# Designing a minibinder against 1,4-dihydroxy-6-naphthoate synthase

The target is 1,4-dihydroxy-6-naphthoate synthase from Limnoraphis robusta.

Target sequence: MNTCESLYCQIFLNTELNKSDIIKGLENLLNTKSTGNVIALESVEIELRDNESFEQKLCKEATNRFLYFPYYIEVDPFPEQTQENQIDLVSKILEYSWSSGFEVVASCDYEEQLPNSGGYKQKLT

Starting binder: SEEEREQKRILQEVKETLESVEKKKEKAEKDEPKRAELAQEIKKFKKLISAMENRKISPEAAKRKLRVLRLALKYI

This is the structural model for those sequences.
Amino acid sequence: MNTCESLYCQIFLNTELNKSDIIKGLENLLNTKSTGNVIALESVEIELRDNESFEQKLCKEATNRFLYFPYYIEVDPFPEQTQENQIDLVSKILEYSWSSGFEVVASCDYEEQLPNSGGYKQKLT
Amino acid sequence: SEEEREQKRILQEVKETLESVEKKKEKAEKDEPKRAELAQEIKKFKKLISAMENRKISPEAAKRKLRVLRLALKYI
């Protein structure tokens, strides 16, 4: 009933593109326009932000590299958003990003329902 | 209040996760790279606990941070 407390998703993103090019790509994918780095859809708000934790060396060399990617995308649902529609939207962004050559990793309560588990690849210990 | 109860729940979850990570580090004897990575993650959990206890972070932001830290642990 209520074990999934939030549909919010944070997608860490590694690319050589600047924010302007990234947001334009998202506008085209979603067939919409942005205001600044924000895309407002009917049931969800998407925002592209700089990751203040970005470190170029750690982005390349850390074990948990995604923490240090230069950007992230917040996919912040309004109350009327459904889990099915949120998963579909996040999956669409992830698949677009991979096909564009970006590295992306999603952090949310439903990672296992996303393509490639949101981009996480389990390491053998 | 509901916000105070929510903060208490999240803080307890952060502390329980930290204890689990500390035990994982203790069990990683002689794997120095893994111990070093776990020590770095432990520092991040302790920083989050401090921010919550000093009311420098909202309960919702803390929950999002905990989620990210848990995902990062899967890499180790």
């Amino acid at each position: 009933m209520n074990t999934c407390e939030s549909l919010y998703c944070q997608i860490f993103l590694n690319t050589e593109l600047n924010k302007s090019d990234i947001i334009k790509g998202l506008e085209n994918l979603l067939n919409t326009k942005s205001t600044g780095n924000v895309i407002a859809l009917e049931s969800v708000e998407i925002e592209l932000r700089d990751n203040e934790s970005f470190e170029q060396k750690l982005c390349k060399e850390a074990t948990n590299r995604f923490l240090y990617f230069p950007y992230y995308i917040e996919v912040d649902p309004f109350p009327e958003q459904t889990q099915e529609n949120q998963i579909d939207l996040v999956s669409k962004i992830l698949e677009y990003s991979w096909s564009s050559g970006f590295e992306v990793v999603a952090s949310c309560d439903y990672e296992e329902q996303l393509p490639n588990s949101g981009g996480y690849k389990q390491k053998l210990t | 209040s509901e916000e105070e109860r929510e903060q208490k729940r999240i803080l307890q979850e952060v502390k329980e996760t930290l204890e689990s990570v500390e035990k994982k580090k203790e069990k990683a004897e002689k794997d120095e790279p893994k111990r070093a990575e776990l020590a770095q993650e432990i520092k991040k959990f302790k920083k989050l606990i401090s921010a919550m206890e000093n009311r420098k972070i909202s309960p919702e932001a803390a929950k999002r941070k905990l989620r990210v830290l848990r995902l990062a642990l899967k890499y180790i």

Every structure and outcome here reflects how a computer model sees the interface, and none comes from an experiment.

## The helix 3 face and its helix 2 flank

The first parent sequence, meaning the best design so far, is the starting binder. On its helix 3, Ala72 rests against target Asn64, Phe66 and Leu67, and its Tyr75 against target Thr63, Asn64, Phe66 and Tyr120. If a variant with p.Ala72Ile and p.Tyr75Phe were made, would it be expected to lose grip?

Yes, its predicted grip loosens greatly, and no reliable binding pose emerges. Isoleucine may crowd a space that suits alanine, but this trial cannot separate that from the loss of the tyrosine hydroxyl.

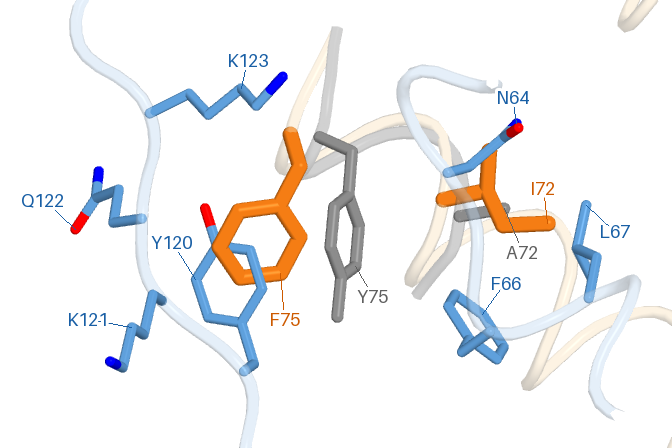
The p.Ala72Ile and p.Tyr75Phe changes are laid onto the parent pose, with old side chains gray, new ones orange, and target residues, including Asn64, Phe66, Leu67 and Tyr120, blue. In every panel, a dashed line is a polar contact in that particular model; only those that persist from model to model count as bonds in the text.

Binder Glu37, on helix 2, hydrogen-bonds to target Thr63. Binder Lys74, on helix 3, forms a salt bridge with target Glu111 and meets target Tyr120 through packing and a backbone hydrogen bond. Do p.Glu37Thr and p.Lys74Leu make predicted binding tighter or looser?

Much looser than for the parent sequence, and the model cannot place the binder with confidence. Leucine cannot pair with a carboxylate, and threonine may be too short to reach target Thr63, so either change could contribute.

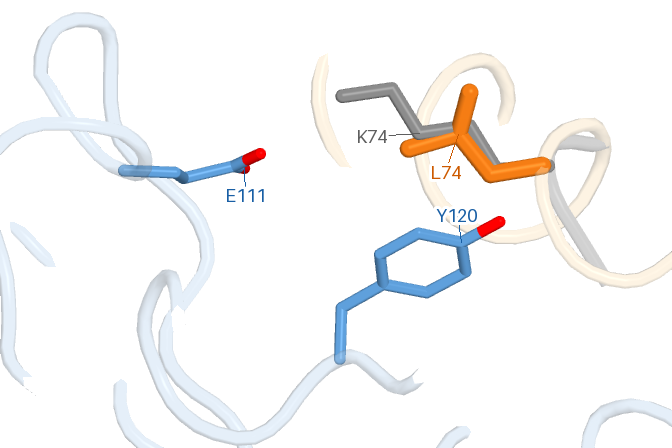
The p.Lys74Leu change is overlaid on the parent pose beside target Glu111 and Tyr120.

On helix 3, binder Arg64 lies against target Tyr8 and pairs with target Asp76. Does p.Arg64Leu, combined with p.Tyr75Phe at the ring beside target Phe66 and Tyr120, improve complementarity?

No, predicted binding worsens sharply. Binder Leu64 still touches target Tyr8 but has no salt bridge, while binder Phe75 keeps the tyrosine's partners and adds target Val105. The missing charge pair is a plausible cost, though it is not tested alone.

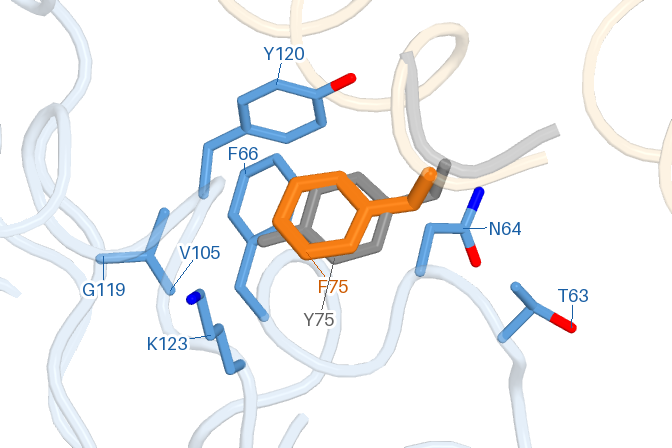
The p.Tyr75Phe change appears among target Thr63, Asn64, Phe66, Val105 and Tyr120.

## Around target Phe66 and Tyr120

Binder Tyr75 spans target Thr63, Asn64, Phe66 and Tyr120. Would a variant carrying only p.Tyr75Leu lose grip?

Yes, its computed grip is far weaker. The binder takes a different pose, in which its Leu75 touches only target Asn64 and Phe66. A branched aliphatic group probably cannot cover the surface that a long, flat side chain does.

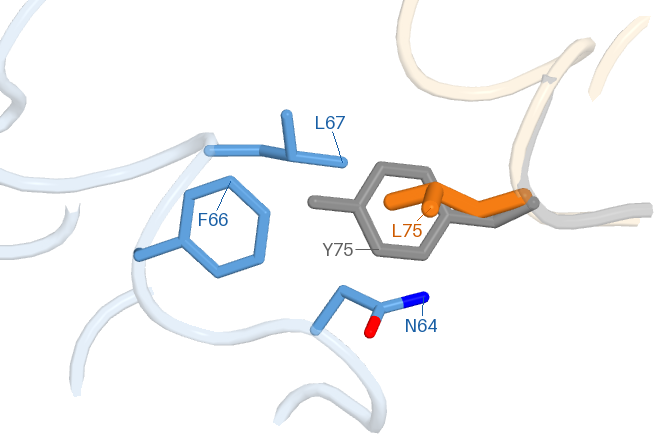
The p.Tyr75Leu change is shown near target Asn64, Phe66 and Leu67, with the parent binder laid onto the new pose.

One helical turn away, binder Leu71 nestles among target Phe66, Ser107, Glu111 and Tyr120. Is the p.Leu71Met variant predicted to bind more tightly or more loosely than the parent sequence?

Far more loosely, with no trustworthy pose in the model. Methionine is also hydrophobic, but it is longer, unbranched and more flexible, which suggests that this site depends on shape as well as greasiness.

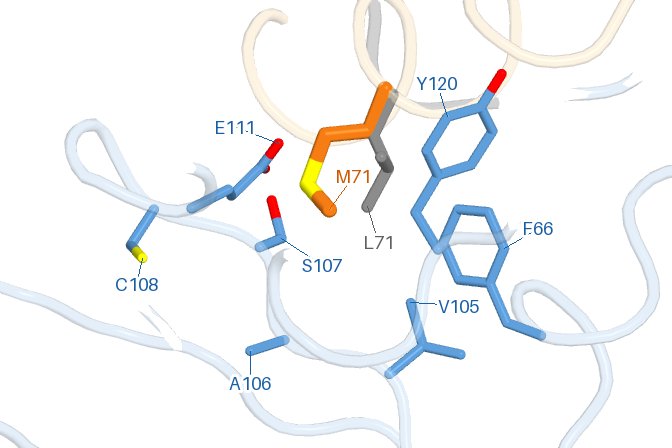
The p.Leu71Met change is superimposed on the parent pose among target Phe66, Ser107, Glu111 and Tyr120.

Binder Glu60, early in helix 3, only grazes target Ser6. Does p.Glu60Arg, together with p.Leu71Ala at the leucine beside target Phe66 and Ser107, improve the fit?

No, modelled binding is much worse, and the binder's placement becomes uncertain. Alanine would remove most of the leucine's packing surface, consistent with a need for that shape, although the charge reversal at binder position 60 may also matter.

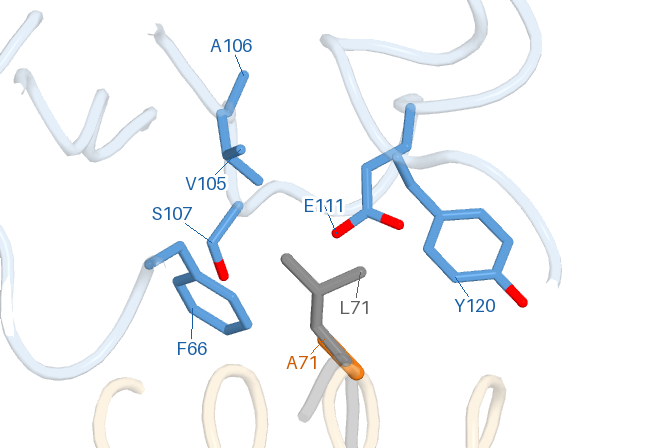
The p.Leu71Ala change is set onto the parent pose near target Phe66, Ser107, Glu111 and Tyr120.

If p.Tyr75Val replaced the binder ring that contacts target Thr63, Asn64, Phe66 and Tyr120, would the binder lose grip?

Yes, the predicted loss is large, and no dependable pose is found. Valine has little reach and is a poor helix former, and either property could hurt here.

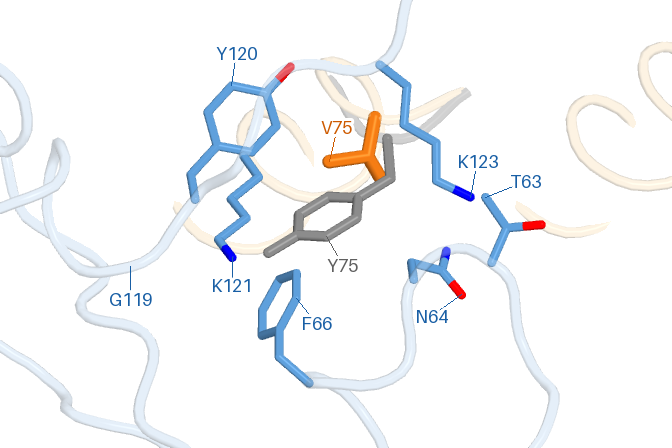
The p.Tyr75Val change is laid onto the parent pose beside target Thr63, Asn64, Phe66 and Tyr120.

## Polar contacts along helices 2 and 3

Binder Glu37 makes a hydrogen bond to Thr63 in a target loop. Does the p.Glu37Asp variant bind more tightly or more loosely in the model?

More tightly than the parent sequence, by prediction, so this variant becomes the new parent sequence. Binder Asp37 keeps the hydrogen bond, while the salt bridge between binder Lys63 and target Glu5 disappears. The shorter side chain may hold the same bond with less loss of freedom, but the contacts alone do not explain the gain.

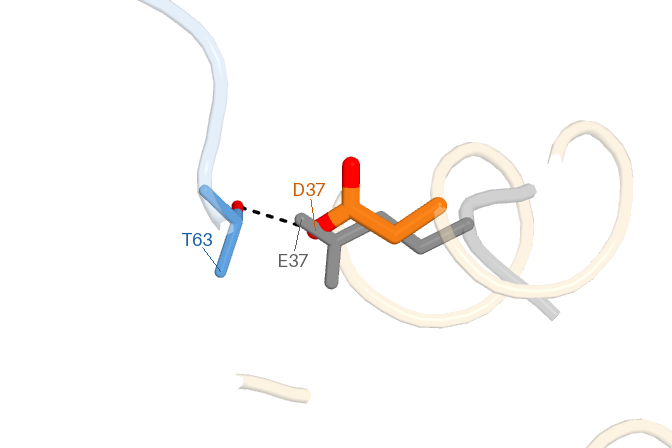
The p.Glu37Asp change is shown with target Thr63.

Binder Lys74 pairs with target Glu111, and both it and binder Tyr75 lean on target Tyr120. Do p.Lys74Arg and p.Tyr75Phe improve complementarity?

No, computed binding falls steeply. Binder Arg74 retains the lysine's contacts and adds a salt bridge to target Glu112, while binder Phe75 gains target Val105 and loses target Thr63. The cause is unclear, but an extra salt bridge evidently does not guarantee a better design.

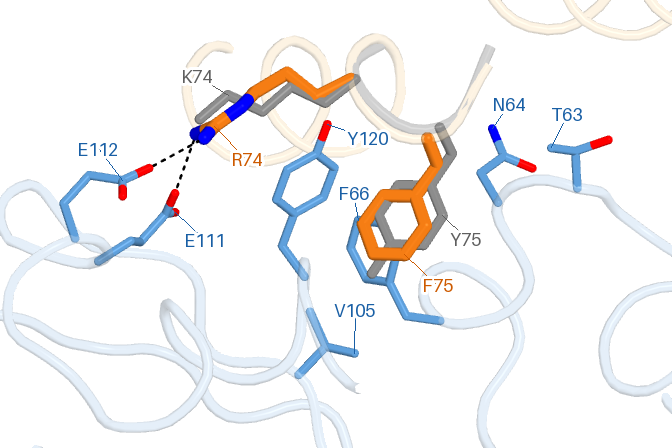
The p.Lys74Arg and p.Tyr75Phe changes appear with target Thr63, Phe66, Val105, Glu111, Glu112 and Tyr120.

Binder Lys44, on helix 2, touches target Leu67 and hydrogen-bonds to target Tyr68. Binder Arg67, on helix 3, lies against target Cys108 and pairs with target Asp109. Would a variant with p.Lys44Phe and p.Arg67Leu lose grip?

Yes, its expected grip is much looser. Binder Phe44 contacts target Ser53, Leu67 and Tyr68, and binder Leu67 still meets target Cys108, but both polar links are gone. Binder Lys74 gains a salt bridge to target Glu112, yet binder Glu41 loses its hydrogen bond to target Asn64, and binder Val68 and Leu71 leave target Phe66. One or both of the replaced residues may help seat the hydrophobic center.

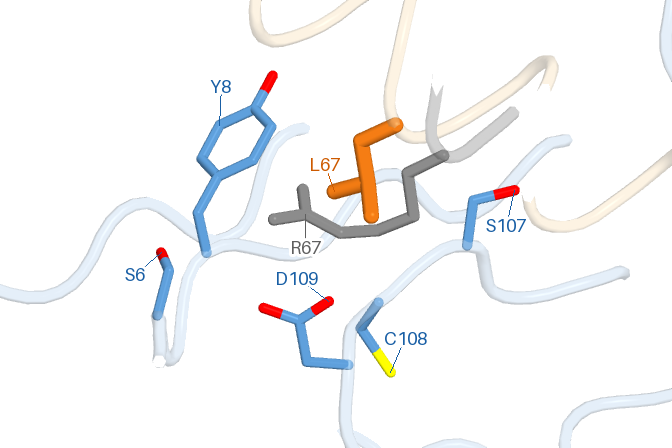
The p.Arg67Leu change is shown near target Tyr8, Ser107, Cys108 and Asp109.

## Beside target Asn64

Binder Glu41, on helix 2, hydrogen-bonds to target Asn64, which binder Tyr75 also touches. With p.Glu41Ile and p.Tyr75Lys, is predicted binding tighter or looser?

Far looser, and the model settles on no convincing pose. An isoleucine side chain cannot make the hydrogen bond, and lysine puts a flexible, charged chain where a ring was packed. Both are plausible costs.

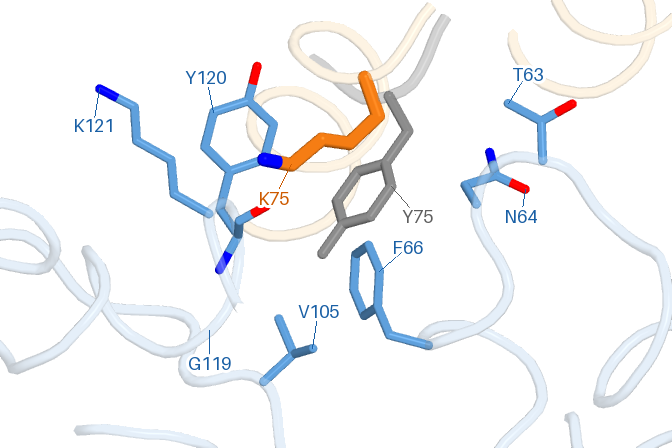
The p.Tyr75Lys change is overlaid on the parent pose among target Thr63, Asn64, Phe66 and Tyr120.

Binder Ala72 and Tyr75 both sit against target Asn64 and Phe66. Does enlarging them with p.Ala72Ile and p.Tyr75Trp improve complementarity?

No, predicted binding is far poorer. The pose shifts, leaving binder Ile72 on target Phe12 and binder Trp75 on target Tyr120 alone. Binder Glu41 loses its bond to target Asn64, and binder Val68 and Leu71 part from target Phe66. Added bulk at one or both positions probably pushes the helix out of place.

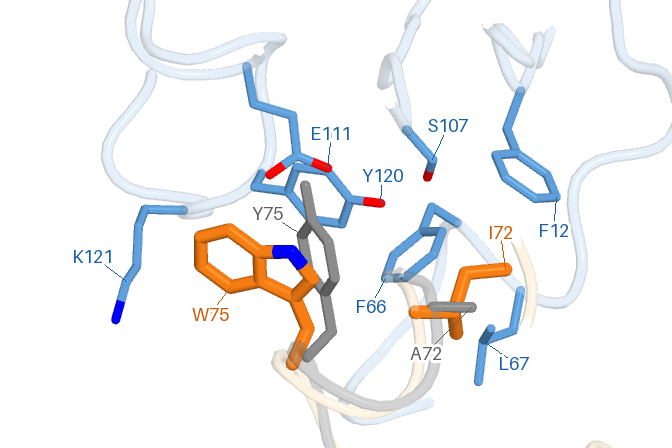
The p.Ala72Ile and p.Tyr75Trp changes appear near target Phe12, Phe66, Leu67 and Tyr120, with the parent binder laid onto the new pose.

By itself, p.Tyr75Phe removes only the hydroxyl from the binder ring that touches target Thr63, Asn64, Phe66 and Tyr120. Would this variant lose grip?

Yes, its modelled grip loosens, though less severely than in the trials that pair this change with another. Binder Phe75 keeps all those partners and adds target Val105, so lost contacts do not explain the result. The hydroxyl may suit the polar surroundings, although no hydrogen bond is identified for it.

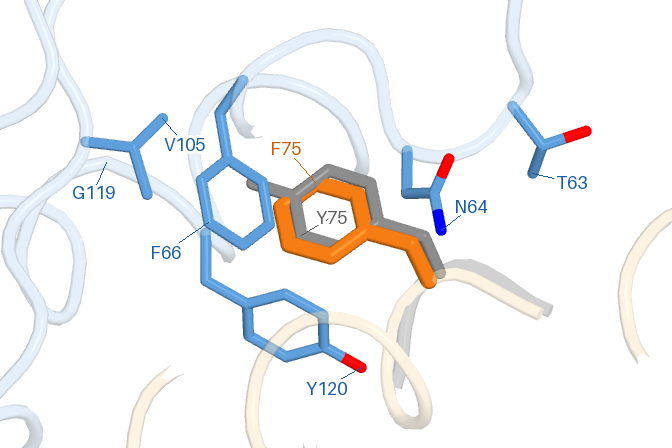
The lone p.Tyr75Phe change is shown with target Thr63, Asn64, Phe66, Val105 and Tyr120.

## Helix 3 and the target's acidic residues

Binder Arg67 forms a salt bridge with target Asp109, as binder Lys74 does with target Glu111. Do p.Arg67Ala and p.Lys74Arg give tighter or looser predicted binding?

Much looser, with no credible pose in the model. Alanine gives up both the charge and the reach of binder Arg67. That is a likely cost, but arginine at binder position 74 is never tried alone and could share the blame.

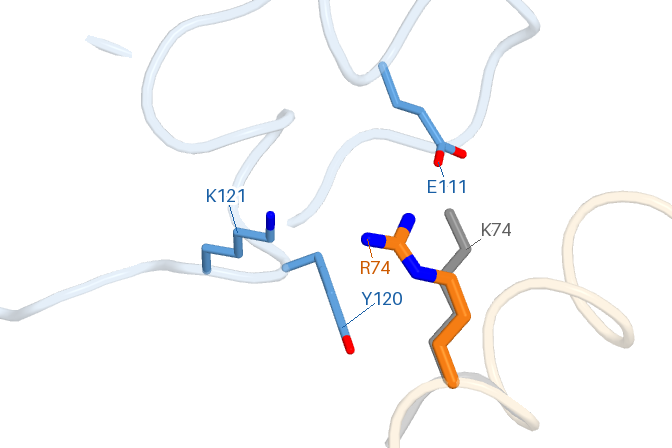
The p.Lys74Arg change is superimposed on the parent pose beside target Glu111, Tyr120 and Lys121.

In the current parent sequence, binder Arg64 rests on target Tyr8, and binder Ala72 on target Asn64, Phe66 and Leu67. Do p.Arg64Tyr and p.Ala72Ile improve the fit?

No, computed binding worsens greatly, and the binder cannot be placed reliably. Crowding at binder position 72 would fit every trial with isoleucine there, though removing a positive charge near target Asp76 may also count.

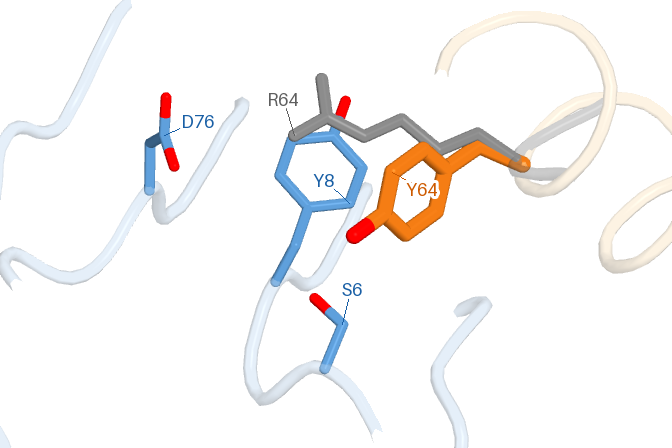
The p.Arg64Tyr change is laid onto the parent pose near target Ser6, Tyr8 and Asp76.

Neither binder Ala51, on helix 2, nor binder Glu60, on helix 3, makes lasting contact with the target in the parent sequence. If a variant with p.Ala51Leu and p.Glu60Ile were made, would it lose grip?

No, its predicted grip tightens, and both changes are kept. Binder Leu51 has no consistent target contact, and binder Ile60 only brushes target Glu5, but binder Arg64 and Arg67 each gain a salt bridge to that glutamate. Removing a nearby negative charge may let target Glu5 approach the arginines, although neither change can be credited alone.

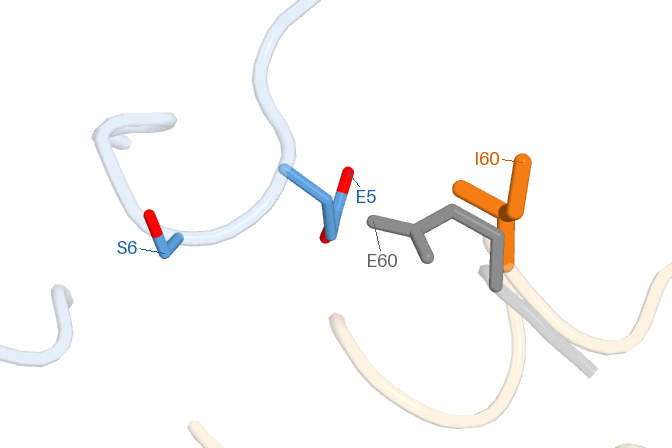
The p.Glu60Ile change is shown beside target Glu5 and Ser6.

## The whole interface

The best design overall carries p.Glu37Asp, p.Ala51Leu and p.Glu60Ile, and its interface is predicted with confidence.

Final binder: SEEEREQKRILQEVKETLESVEKKKEKAEKDEPKRADLAQEIKKFKKLISLMENRKISPIAAKRKLRVLRLALKYI

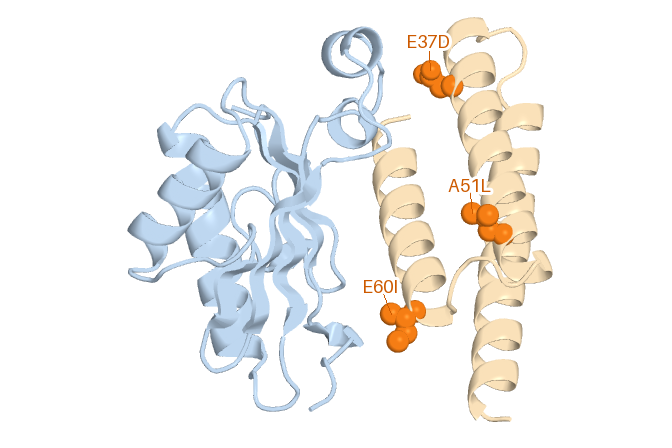
The final complex shows the target in pale blue and the binder in pale orange, with side chains that differ from the start as orange spheres.

The predictions favor a closely fitted patch on binder helix 3, where Val68, Leu71, Ala72 and Tyr75 gather around target Phe66. Single changes support leucine over methionine at binder position 71, and tyrosine over phenylalanine, leucine or valine at 75. A small residue seems best at 72, though that evidence comes from paired changes, and binder Val68 is never varied.

Around this patch, the predictions favor keeping binder Arg64, Arg67 and Lys74 opposite target Glu5, Asp76, Asp109 and Glu111. On helix 2, binder Asp37, Glu41 and Lys44 supply hydrogen bonds to target Thr63, Asn64 and Tyr68, respectively, with aspartate preferred over glutamate at 37. Leucine at binder position 51 and isoleucine at 60 are favored as a pair.

The predictions disfavor variants that reshape the central side chains or trade the surrounding polar links for hydrophobic ones. They favor preserving both and adjusting the edges of the interface.